Editing a minibinder against a nucleotidyltransferase domain protein

The starting design is a 71-residue minibinder modelled against a helical face of a polymerase beta nucleotidyltransferase domain-containing protein from unclassified Spirochaetota. Nothing here is measured in a lab: every structure and outcome is a computed prediction.

Target sequence: MLNYSIDFDYEKKYLEILKNIILFKCKDTNCKIFLFGSRARQKYRRDSDYDIGFENIDKKTFLKLKWDIEIEIEESIVPHSIDLINFDEADNNFKKYALKDIIVWKN

Starting design: NPDSDEERRRRRARGRETLASGPPELQAVLERNPGRILSPEERALIQKYADGLNAEDIEALFDLVKRIRNQ

Modelled complex:
Amino acid sequence: MLNYSIDFDYEKKYLEILKNIILFKCKDTNCKIFLFGSRARQKYRRDSDYDIGFENIDKKTFLKLKWDIEIEIEESIVPHSIDLINFDEADNNFKKYALKDIIVWKN
Amino acid sequence: NPDSDEERRRRRARGRETLASGPPELQAVLERNPGRILSPEERALIQKYADGLNAEDIEALFDLVKRIRNQ
């Protein structure tokens, strides 16, 4: 019980920090932002990556934000790897699978 | 859908050309601290240069910067 509750709260802490960084960096955009992959499906390990999807964003703006976000997360206490994916550029078969189980953060 | 060796080589060449075409102070920043943290000013310099680039050049430049920082 206790370890299980602490692990849940600990993981929620990192998710909140990551989410706040991304949403702040992207606050002046109209893009959609969502969690996908193993974390959205609730089928993840403690060390699993965070997979973050973006829609409705031009390629140049996405690349500049991605770089800023990656640097800030590297300098934070978040220990996980993140994967930032522009779904406007992604393969349609990949999108069909990934979009089945998402958690929307913005829009 | 991992990159092939040829795709990685092309992106690296594009990144090097993009860096070489940029302001001399950008090259100096990367040479001075190849594997270390960039200051906010150094990051702003890179982003300012990127403002004038197309997306393919930006992607290649940022990939090169990440590789240099991870040395």

The binder gathers L38 from a loop, R43, I46 and Q47 from helix 3, and F62 and V65 from helix 4 around the target's W67. To one side, binder I58 lies against target K60 and L63, while binder D51 and E56 form salt bridges with target K64 and K59. To the other, binder R43 and R69 pair with target E75 and E74. Each trial edits the working design, meaning the best so far, and is compared with it.

1. Q47→N in helix 3 and F62→L in helix 4 sharply lower the predicted affinity. Binder Q47 hydrogen-bonds to target D68 and the backbone of target K64, and binder F62 rests on target L63, K64 and W67. Both replacements are smaller and may fall short of these partners, but the variant has no reliable modelled placement in which to check.

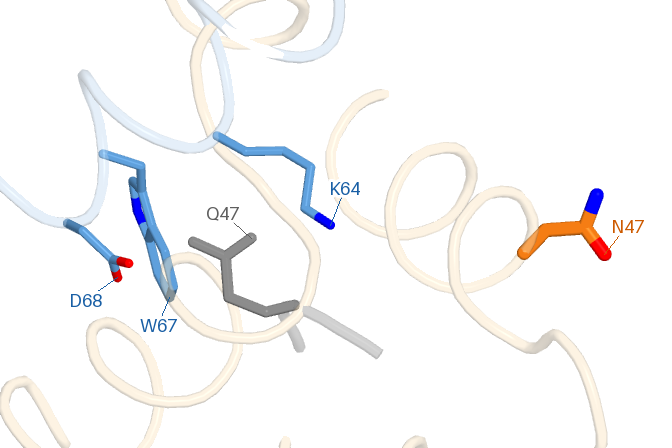
Q47→N overlaid on the earlier pose near target K64, W67 and D68, with the old side chain gray, the new one orange and target residues blue. Throughout, dashed lines are the polar contacts of just the one model drawn; the description keeps to bonds found in a majority of the models.

2. If you make L38→M in the loop and Q47→H in helix 3, predicted binding goes down. Binder M38 still leans on target W67. Binder H47 keeps the hydrogen bond to target D68 but lacks the one to the target's backbone. A rigid ring may fit this spot less well, though the more flexible methionine at 38 could also carry a cost.

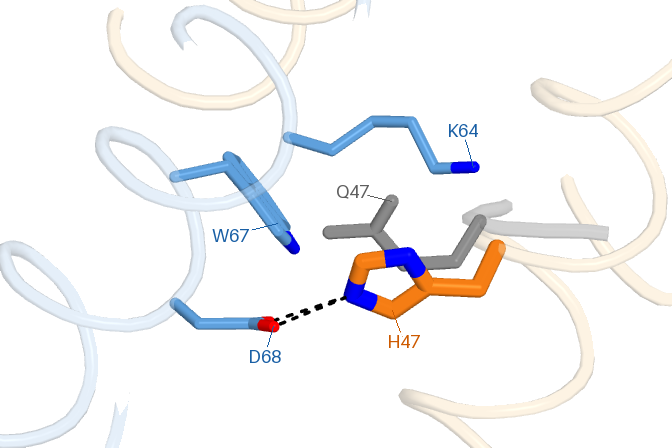
Q47→H with target K64, W67 and D68.

3. E56→L and E59→R, both in helix 4, are predicted to leave a much poorer binder. Beforehand, binder E56 pairs with target K59 and binder E59 touches target L63; afterward, the binder's position is uncertain. Removing two acids and adding an arginine plausibly makes this stretch a poor match for the target's lysines.

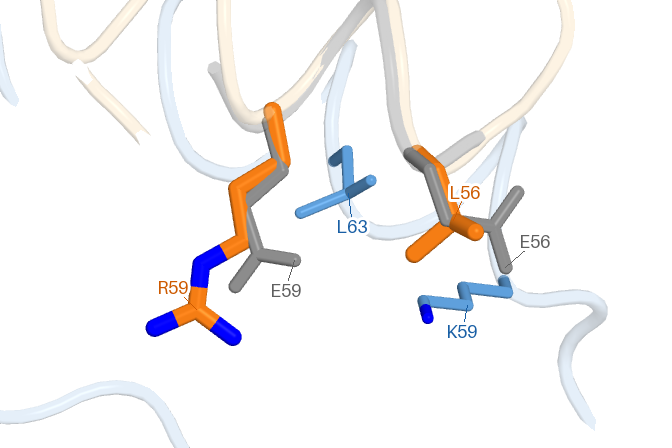
E56→L and E59→R overlaid on the earlier pose, with target K59 and L63.

4. With L38→E in the loop and F62→Y in helix 4, computed affinity falls steeply. Where leucine covered part of target W67, binder E38 only grazes target W67, I71 and E75. Binder Y62 keeps the phenylalanine's partners, while binder I37 gains contact with target E74 and binder Q47 stops leaning on target K64. A carboxylate seems ill suited to these nonpolar and acidic neighbors, but the tyrosine may share the blame.

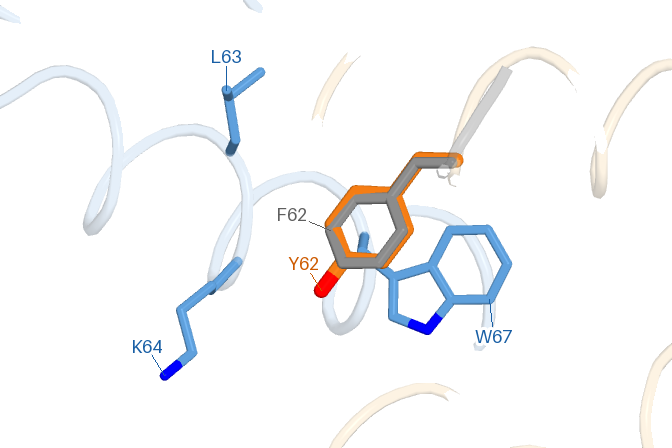
F62→Y with target L63, K64 and W67.

5. Make I46→W and D51→Y in helix 3, and modelled binding drops a long way. Binder I46 sits against target W67, and binder D51 has a salt bridge to target K64 and a backbone hydrogen bond to target K60. The variant cannot be placed with confidence, so crowding by the large rings and loss of the charge pair are only possible causes.

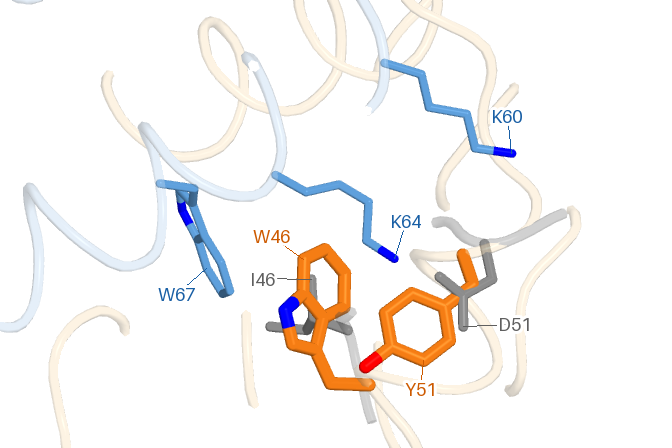
I46→W and D51→Y overlaid on the earlier pose, with target K60, K64 and W67.

6. Q47→T and F62→V are expected to give a far weaker binder. Both original side chains reach target K64 and W67, and no dependable arrangement emerges for their replacements. Threonine and valine are short and branch close to the backbone, which may cost both reach and helix stability.

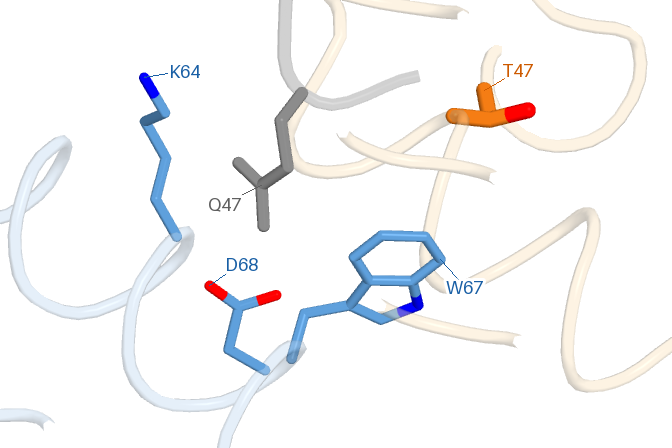
Q47→T overlaid on the earlier pose, with target K64, W67 and D68.

7. For L53→T, in the loop before helix 4, together with F62→M, predicted affinity declines greatly. Binder L53 hydrogen-bonds to target K60 through its backbone, which threonine could do in principle, while methionine gives up the flat ring facing target W67. An altered loop or looser packing could be responsible, but the modelled complex is too uncertain to say.

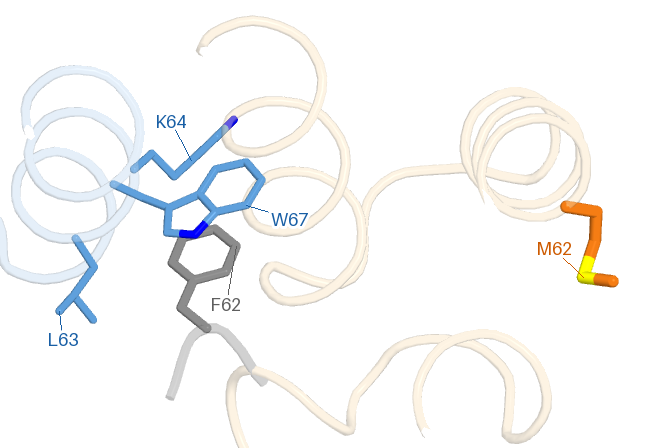
F62→M overlaid on the earlier pose, with target L63, K64 and W67.

8. If you make I37→R in the loop and R69→W in helix 4, computed binding goes down. Binder R37 hydrogen-bonds to the backbone of target E75, a residue the isoleucine hardly reached. Binder W69 trades the salt bridge with target E74 for contact with target W67 and I71. Binder I58 gains target K64, but binder L38 loses target W67 and binder F62 loses target L63, suggesting that the new contacts disturb the existing fit.

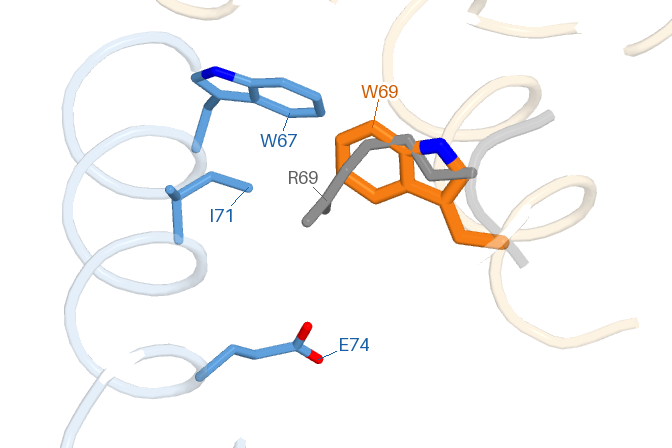
R69→W with target W67, I71 and E74.

9. I37→K in the loop and Q47→M in helix 3 are predicted to make a better binder. Binder position 37 goes from brushing target E75 to having no lasting partner. Binder M47 gives up glutamine's hydrogen bonds yet still lies along target K64 and W67. A flexible nonpolar chain may suit the lysine's carbon stem and the tryptophan's ring, although binder K37 could also help through longer-range attraction to the target's acids. Both edits enter the working design.

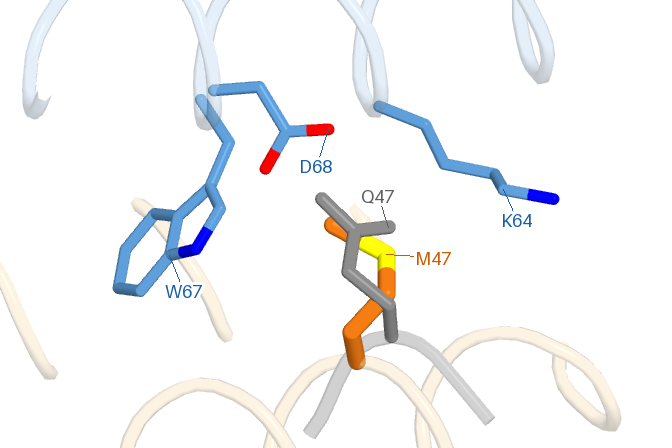
Q47→M with target K64, W67 and D68.

10. With N1→G at the binder's N-terminus and D51→K in helix 3, modelled affinity falls far below the working design's. Binder position 1 has no persistent contact in either form. Binder K51 loses the aspartate's links to target K60 and K64. Placing a positive charge near those lysines is the likelier cause.

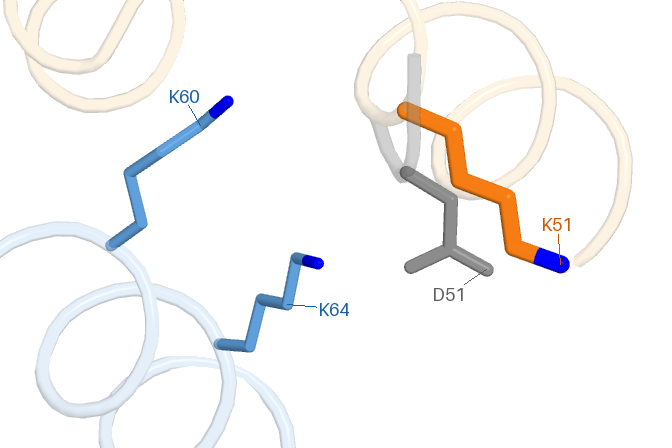
D51→K with target K60 and K64.

11. Make L38→A in the loop and E59→L in helix 4, and predicted binding goes down sharply. Binder A38 no longer reaches target W67. Binder L59 still touches target L63 but cannot form the salt bridge that the glutamate makes with target K59 in the working design. Either loss could matter, and this trial cannot separate them.

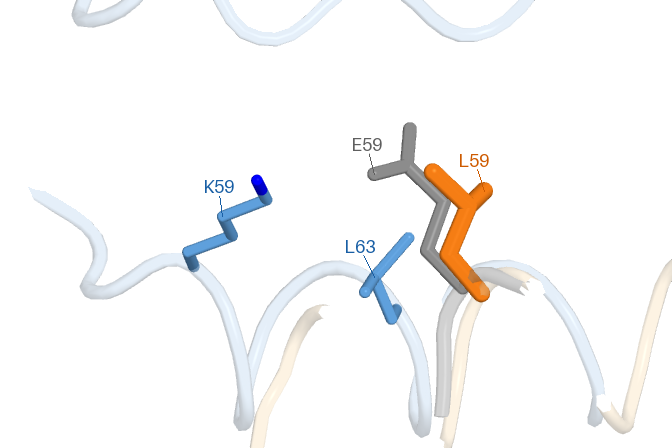
E59→L with target K59 and L63.

12. I58→M and K66→N, both in helix 4, are expected to yield a stronger binder. Binder M58 keeps target K60 and L63 and extends to target K64, which binder F62 also touches again. Binder N66 exchanges a salt bridge with target E70 for a hydrogen bond to target W67, and removes a positive charge beside the target's own K66. Fuller packing and less repulsion may outweigh what is lost, including binder A55's contact with target K60 and binder E59's bridge to target K59. Both edits are carried forward.

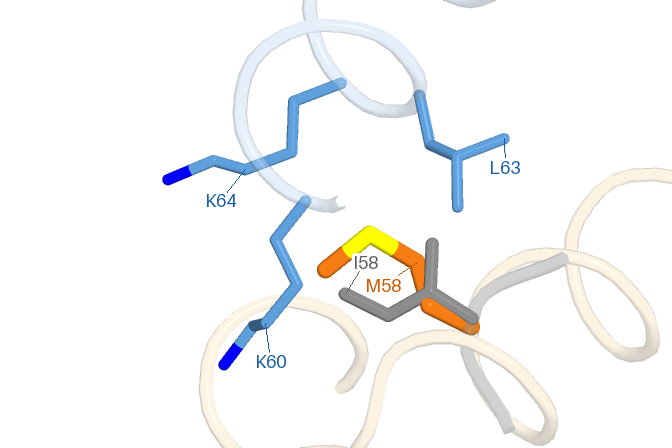
I58→M with target K60, L63 and K64.

13. With E56→Q and N66→D in helix 4, computed affinity is about on par with the working design's. Binder Q56 loses the salt bridge to target K59. Binder D66 keeps the hydrogen bond to target W67 but sits near the like charge of target E70. Both changes appear tolerable, unless their effects offset each other, and neither is kept.

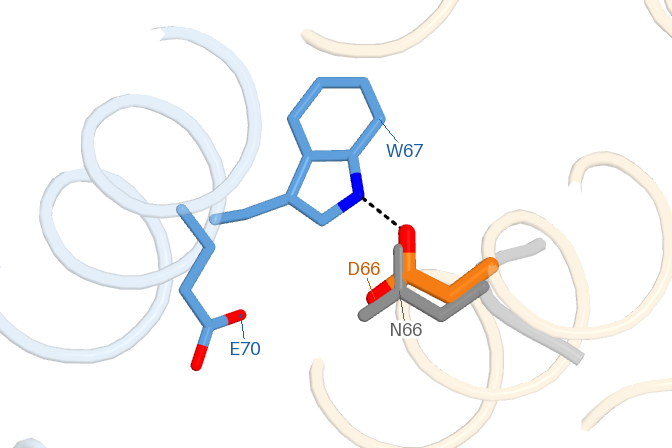
N66→D with target W67 and E70.

14. If you make A55→Q and R69→K, at opposite ends of helix 4, predicted binding drops steeply. Binder Q55 still meets target K59, and binder K69 keeps the bridge to target E74 while also touching target I71. Binder R43 gains a bridge to target E72 as binder E56 loses its own to target K59. These modest shifts do not explain so large a decline.

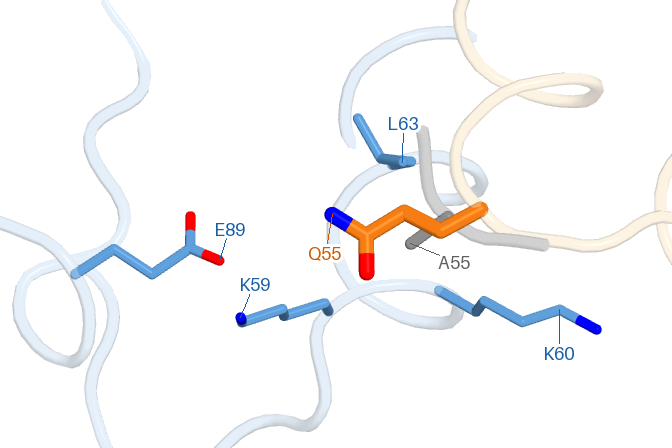
A55→Q with target K59, K60, L63 and E89.

15. E56→L and F62→W in helix 4 are predicted to leave a far poorer binder. Binder L56 only skims target K59, the glutamate's partner. Binder W62 holds target L63 and W67 but loses target K64, and binder N66 no longer hydrogen-bonds to target W67. Since the salt bridge seemed dispensable in trial 13, the oversized ring is the stronger suspect.

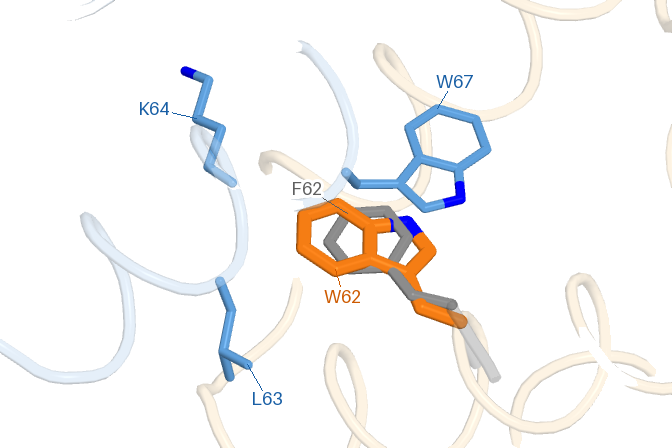
F62→W with target L63, K64 and W67.

16. For E56→A and V65→R in helix 4, modelled affinity declines. Binder A56 lets go of target K59, while binder R65 touches target W67 as valine did. Binder N66 switches its hydrogen bond from target W67 to target E70, and binder F62 parts from target K64. The long arginine may be unsettling its neighbors around the tryptophan.

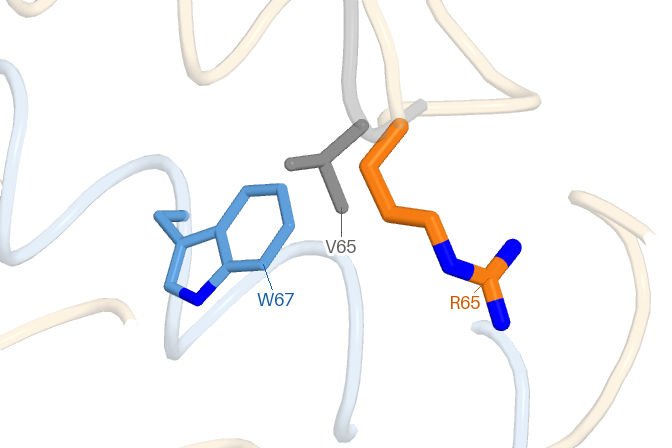
V65→R with target W67.

17. Make M47→L in helix 3 and F62→Y in helix 4, and expected binding goes down. Both new side chains keep their predecessors' partners. However, target K64 loses its salt bridge with binder D51 and its contact with binder M58, even as binder R43 gains a bridge to target E72. The leucine's branch or the tyrosine's hydroxyl may spoil the fit around that lysine.

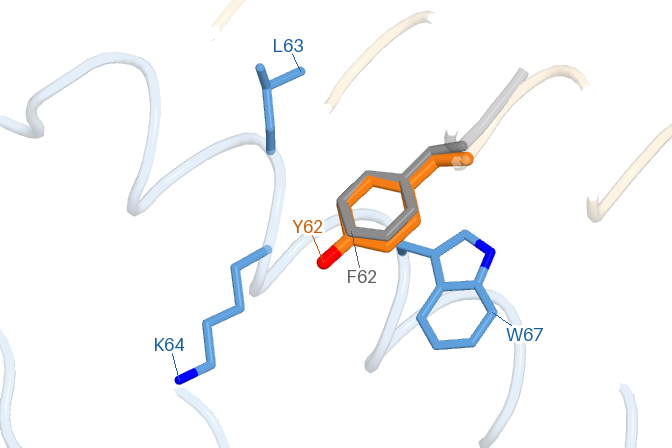
F62→Y with target L63, K64 and W67.

18. E31→A in helix 2 and I46→V in helix 3 are predicted to leave binding about unchanged. Binder position 31 has no regular partner on the target either way. Binder V46 still reaches target W67, so a slightly smaller nonpolar group seems sufficient. Binder E56's bridge to target K59 lapses without evident cost. The working design stays as it is.

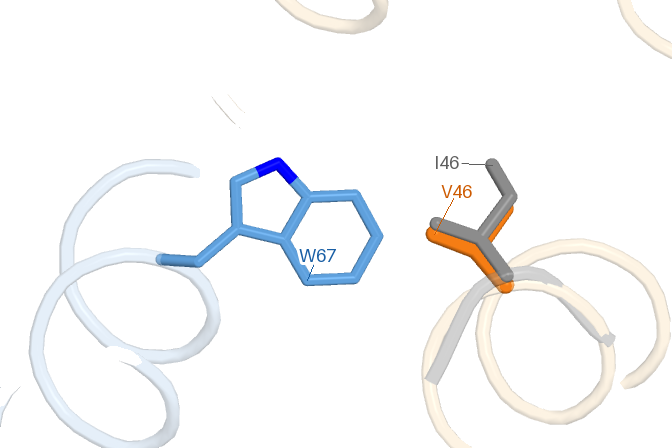
I46→V with target W67.

The best design overall comes from trial 12 and carries I37→K, Q47→M, I58→M and K66→N. It is predicted to bind better than the starting design, and its interface is modelled with confidence.

Final design: NPDSDEERRRRRARGRETLASGPPELQAVLERNPGRKLSPEERALIMKYADGLNAEDMEALFDLVNRIRNQ

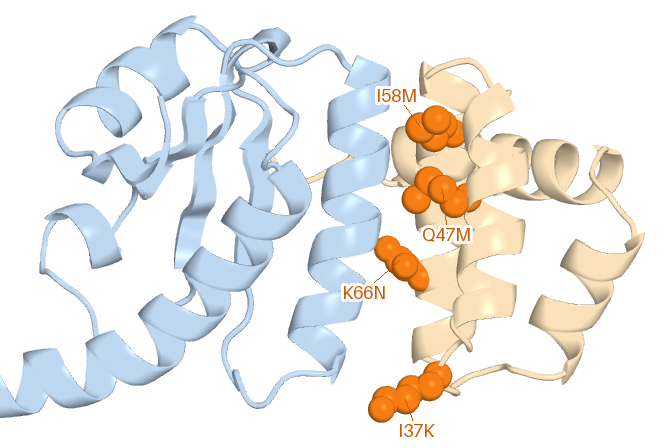
The whole final complex, with the target pale blue, the binder pale orange and the side chains that differ from the start as orange spheres.

Because the edits come in pairs, the preferences of single positions are inferences. The predictions favor a close, mostly nonpolar fit around target W67, L63 and the stem of K64. On the binder, that means leucine at 38, isoleucine or valine at 46, methionine at 47 and 58, phenylalanine at 62 and valine at 65. Beside this core, they favor a short hydrogen-bonding side chain at binder 66, and they accept lysine at 37.

Around the edges, the favored designs match the target's charges: binder D51 faces target K64, and binder R43 and R69 face target E75 and E74. The salt bridge from binder E56 looks optional.

The predictions argue against replacing binder F62 or L38, since every variant that does so fares worse. They also disfavor pairs of edits that remove the acid at binder 51 or 59, replace R69, or put a much larger side chain at 46, 55 or 65.